Side-chain swaps in a minibinder against myelin P2 protein-like from Ascidiacea

Target, myelin P2 protein-like: MASPLFGKWKLEKSDNFDNYMKAVGVNIALRKMGAVVSSTSEISDVGGNKLRINTQSTFKSADVTFPLGEEFEEHTMDGRVTKTTIVWEGNDKLHQVQKWNDGKRICTLDWIYVDGGMDLRLECDGVVCVRHHSKC

Starting binder: MSLFARFLFSARGAKSREELADKADDFVEENYGELFKEHGISEEEIEEVKESLFEAAEKRKKQ

In silico complex, binder last:
């Protein structure tokens, strides 16, 4: 499947990230360190109805290969172990749902192609954060 | 291995609470000090970060 989301993205700016992390339950050290580091995320098609999202930063990194539409176990950079699903919404948006604490806690991540850039929209308990990326 | 994971492994070798606190302080200053200043993180918040890392490392040694 062709998608403008495939490629490498550099984080440029975050709106409301500290409040989102508080809503998730991230401690102050991880929040402050996470708020000041830059990162890159590479999204690629690896065949077999699987994608790879590889996020690199000077603080923490994640390299996740996952089946689209099938629940998998995700070990998040902030230390949660979640049951995660990721699906396409059209060819320009990935919709990710993370569930933990026996399904009692939920957050969503939307990876959205936006006119040459990519916005990562995070939501937990009604708290919305947008992390803006540029193509690199 | 991330910088944070390397800190936690290094912290396992601390021989005292004072040494553990020094390792947490050094980790923050060496890896984040300038970034915190650039982003306007207050000295009070930086001290809270250092204390949080110390407490996390101390808790991990007891497990």
């Amino acid at each position: 499947m062709a998608s403008p989301l495939f490629g490498k993205w550099k984080l440029e700016k975050s709106d409301n990230f500290d409040n989102y992390m508080k809503a998730v339950g991230v401690n102050i050290a991880l929040r402050k360190m996470g708020a000041v580091v830059s990162s890159t995320s590479e999204i690629s098609d690896v065949g077999g109805n699987k994608l790879r999202i590889n996020t690199q930063s000077t603080f923490k990194s994640a390299d996740v290969t996952f089946p689209l539409g099938e629940e998998f176990e995700e070990h998040t950079m902030d230390g949660r172990v979640t049951k995660t699903t990721i699906v396409w919404e059209g060819n320009d948006k990935l919709h990710q749902v993370q569930k933990w604490n026996d399904g009692k806690r939920i957050c969503t991540l939307d990876w959205i192609y936006v006119d040459g850039g990519m916005d990562l929209r995070l939501e937990c308990d009604g708290v919305v954060c947008v992390r803006h990326h540029s193509k690199c | 291995m991330s910088l944070f994971a390397r800190f936690l492994f290094s912290a396992r070798g601390a021989k005292s609470r004072e040494e553990l606190a020094d390792k947490a302080d050094d980790f923050v200053e060496e890896n984040y000090g300038e970034l915190f200043k650039e982003h306007g993180i207050s000295e009070e918040e930086i001290e809270e970060v250092k204390e949080s890392l110390f407490e996390a490392a101390e808790k991990r040694k007891k497990q």

All structures and effects on binding described here were computed, not measured.

1. S2E with L53W was predicted to impair binding. In the parent sequence, the best design so far, S2 in the opening loop lay against target K60, and L53 in helix 3 met target A29 and M33. Tryptophan may have been too bulky against that helical surface, but the variant could not be placed reliably, and neither swap was tested alone.

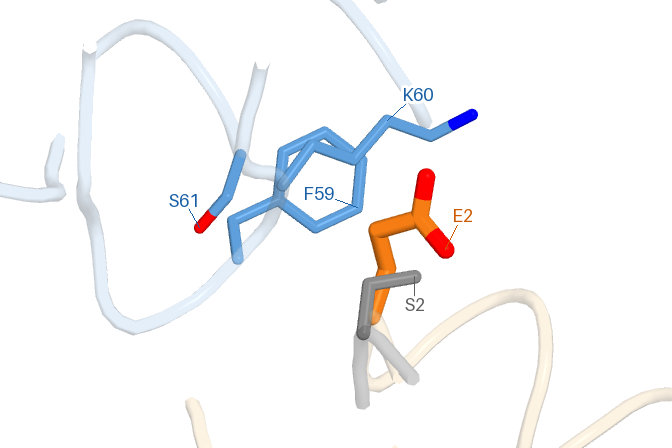
S2E overlaid on the parent's pose, with the old side chain gray, the new one orange and target F59, K60 and S61 blue. In every panel, a dashed line is a polar contact in that particular model; only those that persist from model to model count as bonds in the text.

2. E48Y and L53Q, both in helix 3, were expected to hurt badly. E48 had rested on target I28, and L53 on target A29 and M33. No dependable binding pose emerged. Putting a polar amide against two nonpolar side chains was a plausible cost, though the larger tyrosine could also have contributed.

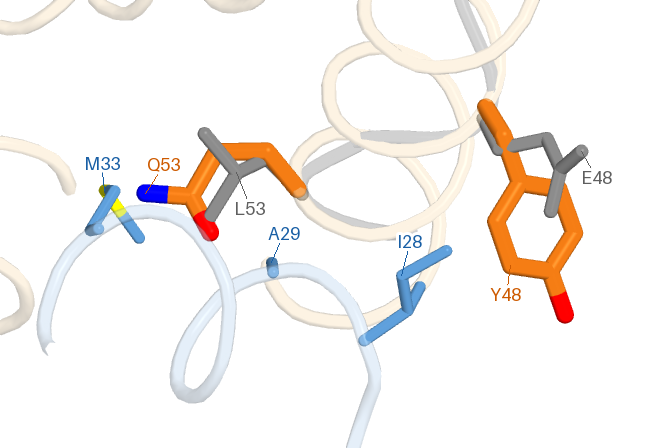
L53Q and E48Y overlaid on the parent's pose, with target I28, A29 and M33.

3. Combining F4M with Y32P was predicted to impair binding severely. F4 in helix 1 had contacted target F59 and K60, while Y32 in helix 2 spanned target M33, V36 and F59. The variant's position was uncertain. It gave up two aromatic rings around target F59, and proline, lacking a backbone NH, may also have disrupted helix 2.

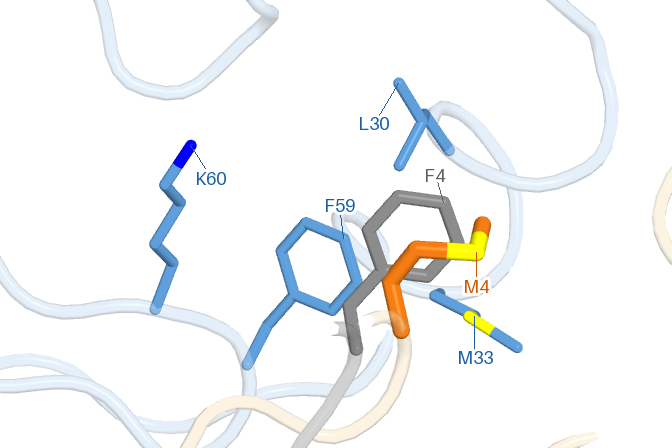
F4M with target L30, M33, F59 and K60.

4. L35A alone was expected to hurt. L35 in helix 2 had leaned on target V36, and with alanine there the complex could not be modelled with confidence. A single methyl group probably could not reach far enough to cover the valine.

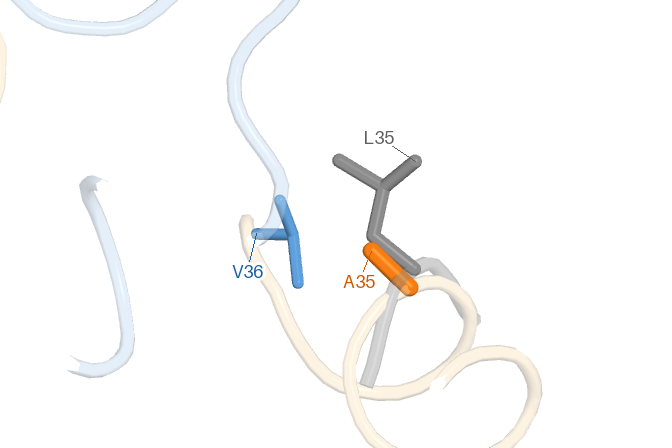
L35A beside target V36.

5. Together, F27L and I41E were predicted to impair binding greatly. F27 in helix 2 had only grazed target M33, while the loop residue I41 lay against target K32. Glutamate can pair with lysine, but there was no trustworthy pose to support that here. Isoleucine may have better suited the lysine's hydrocarbon stem, or losing F27 may have loosened the binder's own fold.

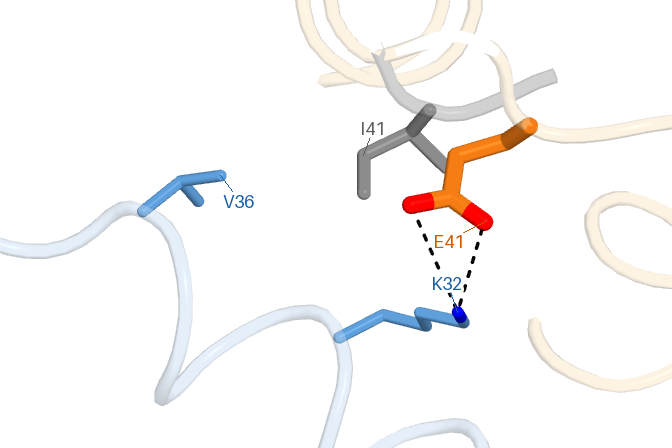
I41E with target K32 and V36.

6. Y32F with E45Q was predicted to leave binding about unchanged. F32 kept the tyrosine's contacts with target M33, V36 and F59 and added V37, while binder L3 and F27 settled against target F59. In helix 3, however, the salt bridge from E45 to target K32 dwindled to a glancing touch from Q45. A gain and a loss may have cancelled, and the parent sequence stayed.

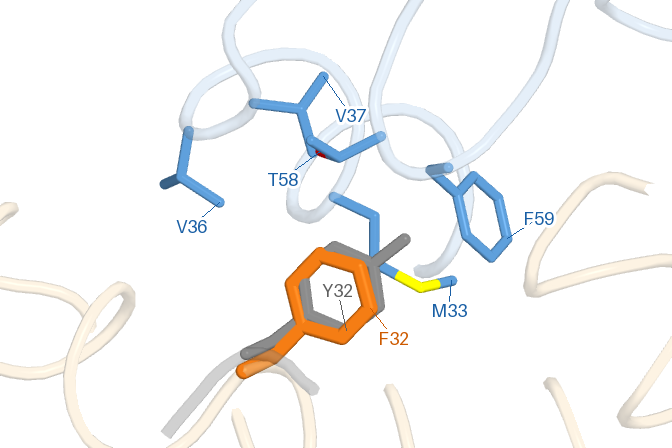
Y32F among target M33, V36, V37 and F59.

7. The pair L3F and H39S was expected to hurt considerably. L3 in helix 1 had met target T58, and H39 in helix 2 had met target V36. The new contacts could not be assigned. Crowding at the target's loop and lost coverage of its valine were both possible causes.

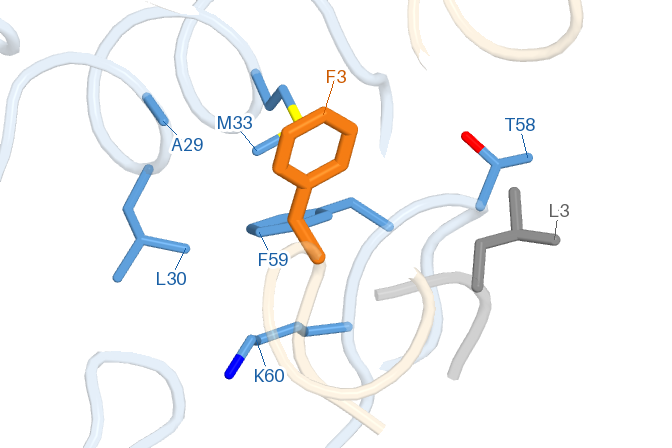
L3F overlaid on the parent's pose, with target M33, T58, F59 and K60.

8. On its own, F36E was predicted to impair binding sharply. F36 in helix 2 had lain across target K32, M33 and V36, and the variant had no well-defined placement. Replacing a broad nonpolar ring with a carboxylate, which is costly to bury, probably outweighed any attraction to the nearby lysine.

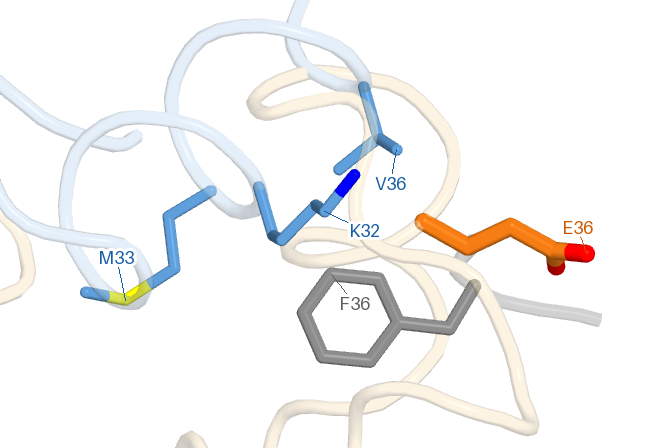
F36E overlaid on the parent's pose, with target K32, M33 and V36.

9. E48D was expected to hurt. The swap kept the charge but shortened the side chain that had touched target I28, and the resulting pose was unreliable. Aspartate holds its charge nearer the backbone and favors helices less than glutamate, and either property could have mattered opposite an isoleucine.

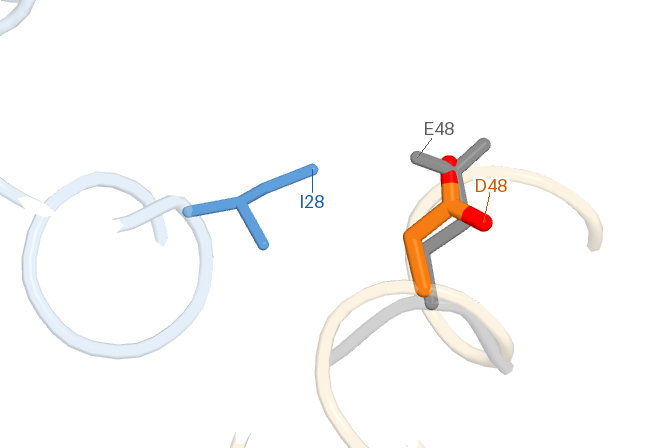
E48D beside target I28.

10. Y32F with E48A was predicted to improve binding. F32 again added target V37 to its contacts with M33, V36 and F59, and A48 still touched target I28. Binder L3 gained both packing and a backbone-to-backbone hydrogen bond with target F59. Removing a hydroxyl and a charge plausibly suited these nonpolar surfaces, although neither swap was isolated. Both entered the parent sequence.

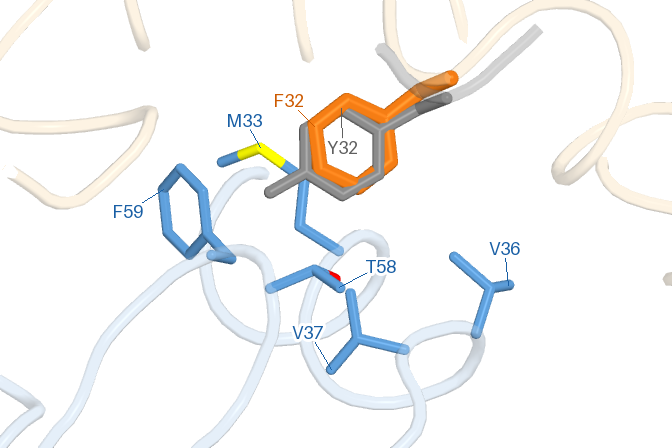
Y32F with target M33, V36, V37, T58 and F59.

11. H39F plus S52L was expected to hurt a great deal. H39 had contacted target V36, while S52 in helix 3 only brushed target N27, I28 and A29. Leucine may have needed more room than that spot offered, but without a credible model of the complex the cause stayed open.

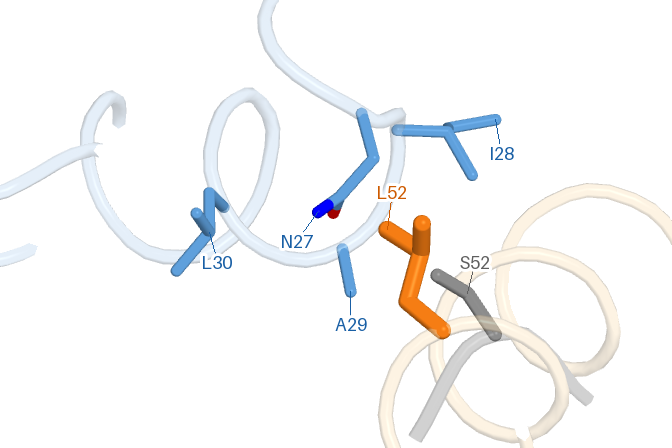
S52L overlaid on the parent's pose, with target N27, I28 and A29.

12. The swaps L35M and V49L were predicted to impair binding heavily. L35 had covered target V36, and V49 in helix 3 had fitted against target A29 and K32. Both positions remained hydrophobic, yet the binder could no longer be placed with confidence, suggesting that size or shape mattered at one or both.

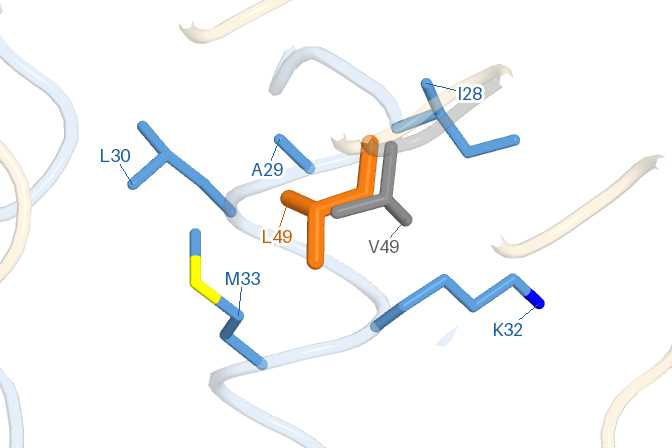
V49L overlaid on the parent's pose, with target I28, A29, K32 and M33.

13. F4Y alone was expected to help. Y4 retained the packing against target F59 and K60 and added a backbone-to-backbone hydrogen bond with F59. Binder L3 gained a similar bond with target T58, while binder I41 and V49 picked up contacts with target K32 and I28, respectively. Since the new bonds joined main-chain atoms, the hydroxyl may have acted indirectly, by shifting how helix 1 sat. Y4 was carried forward.

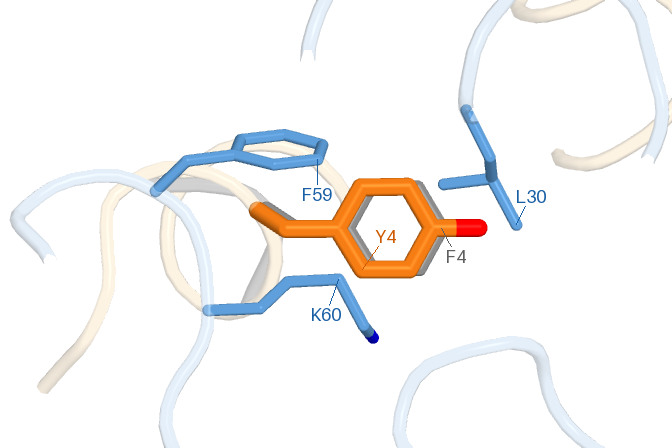
F4Y with target L30, F59 and K60.

14. L3Q with F32T was predicted to impair binding strongly. L3 had contacted target T58 and F59, whereas Q3 met only F59, and its backbone hydrogen bond moved there from T58. T32 kept target M33 but lost V36, V37 and F59. New contacts from binder F27 to target M33 and binder N31 to target F59 apparently could not replace the lost hydrophobic coverage.

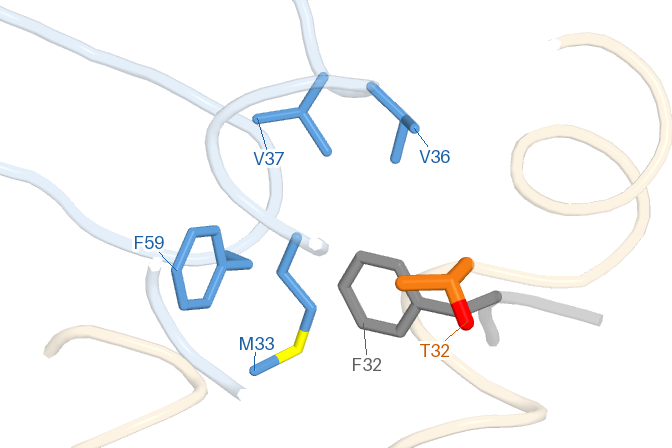
F32T with target M33, V36, V37 and F59.

15. The single swap H39Y was expected to hurt. Histidine and tyrosine both lay against target V36, so the contacts did not explain the difference. The larger ring may simply have fitted this part of helix 2 less well.

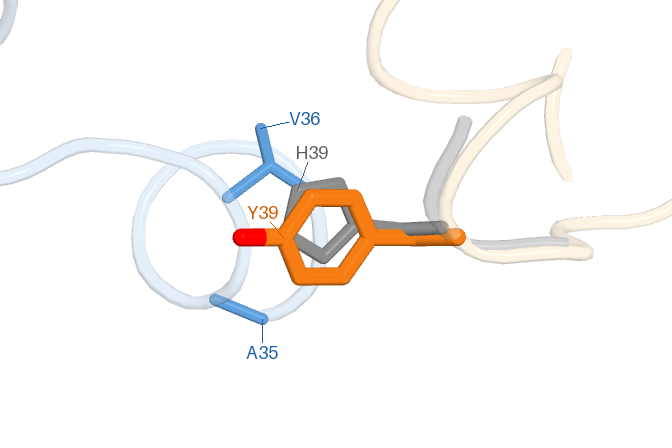
H39Y beside target A35 and V36.

16. F32Y with A48S was predicted to impair binding substantially. Y32 still reached target M33, V36, V37 and F59, and S48 still touched target I28. Elsewhere, binder L3 lost its packing against target F59, and binder V49 lost target I28. Each swap added a hydroxyl beside nonpolar target residues, which may have been costly to bury and nudged the neighboring contacts apart.

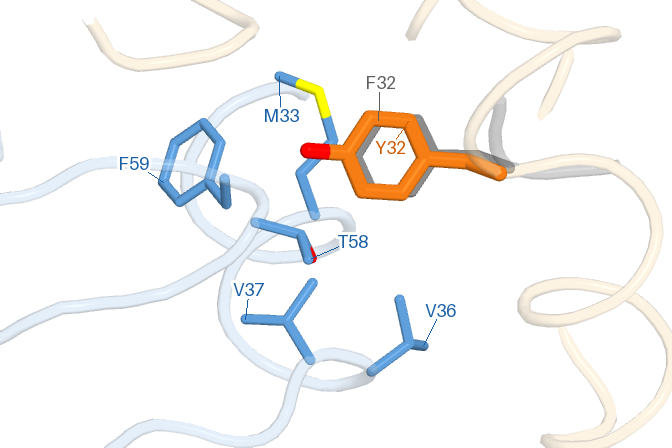
F32Y among target M33, V36, V37 and F59.

17. L35P was expected to hurt severely. The leucine that had covered target V36 was gone, and no reliable pose remained. Proline probably added a distortion of helix 2 to the loss of reach that alanine had also brought at this position.

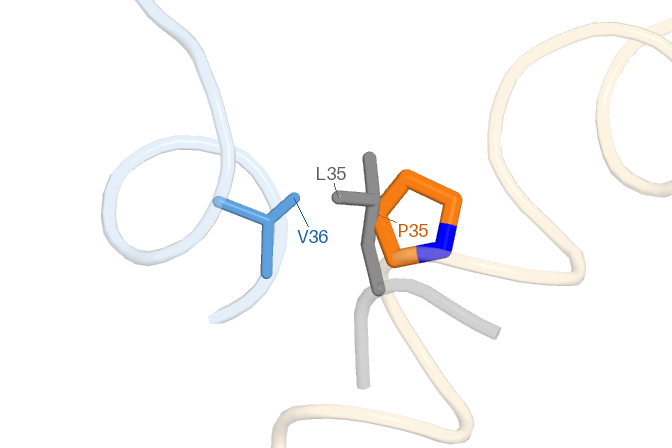
L35P beside target V36.

18. S2T with A57L was predicted to improve binding. In the parent sequence, S2 hydrogen-bonded to the backbone of target F59. T2 kept that bond and added packing against target F59 and K60, plausibly through its extra methyl group. Neither A57 nor L57 in helix 3 touched the target consistently, but leucine may have supported the binder's fold, so the credit could not be divided. Both swaps were kept.

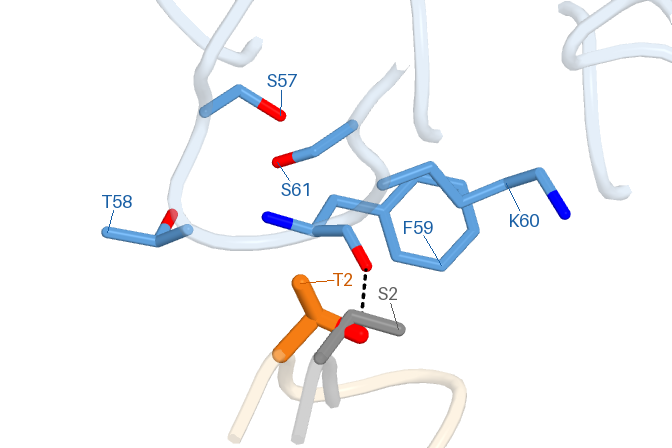
S2T with target S57, T58, F59, K60 and S61.

The best design overall came from variant 18. It carried S2T, F4Y, Y32F, E48A and A57L, and was predicted to bind far better than the start.

Final binder: MTLYARFLFSARGAKSREELADKADDFVEENFGELFKEHGISEEEIEAVKESLFEALEKRKKQ

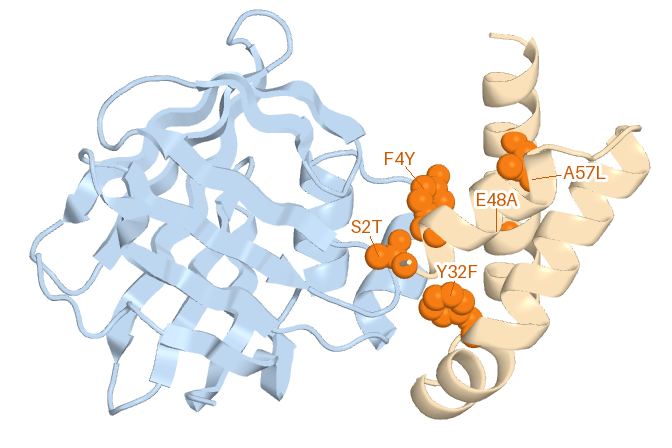
The whole final complex, with the target pale blue, the binder pale orange and side chains that differ from the start as orange spheres.

The predictions favored a binder that held the target's T58–K60 loop while covering its helical patch from I28 to V36. At the loop, they favored threonine at binder position 2, leucine at 3 and tyrosine at 4, each combining packing with a hydrogen bond to the target's backbone. A phenylalanine at binder position 32 linked the two regions, with binder F27 also meeting target F59.

On the helical patch, the preferred binder side chains were mostly nonpolar and closely sized: leucine at 35, an aromatic ring at 36, isoleucine at 41, a small alanine at 48, valine at 49 and leucine at 53. Histidine fared best at 39, and binder E45 supplied a salt bridge to target K32. Several of these preferences rested only on paired swaps.

The predictions argued against proline in helix 2, a charge at 36, aspartate at 48, a shortened side chain at 35 and tyrosine at 39. Less directly, they disfavored polar replacements at 3, 32, 41 and 53, and extra bulk at 3, 49, 52 and 53.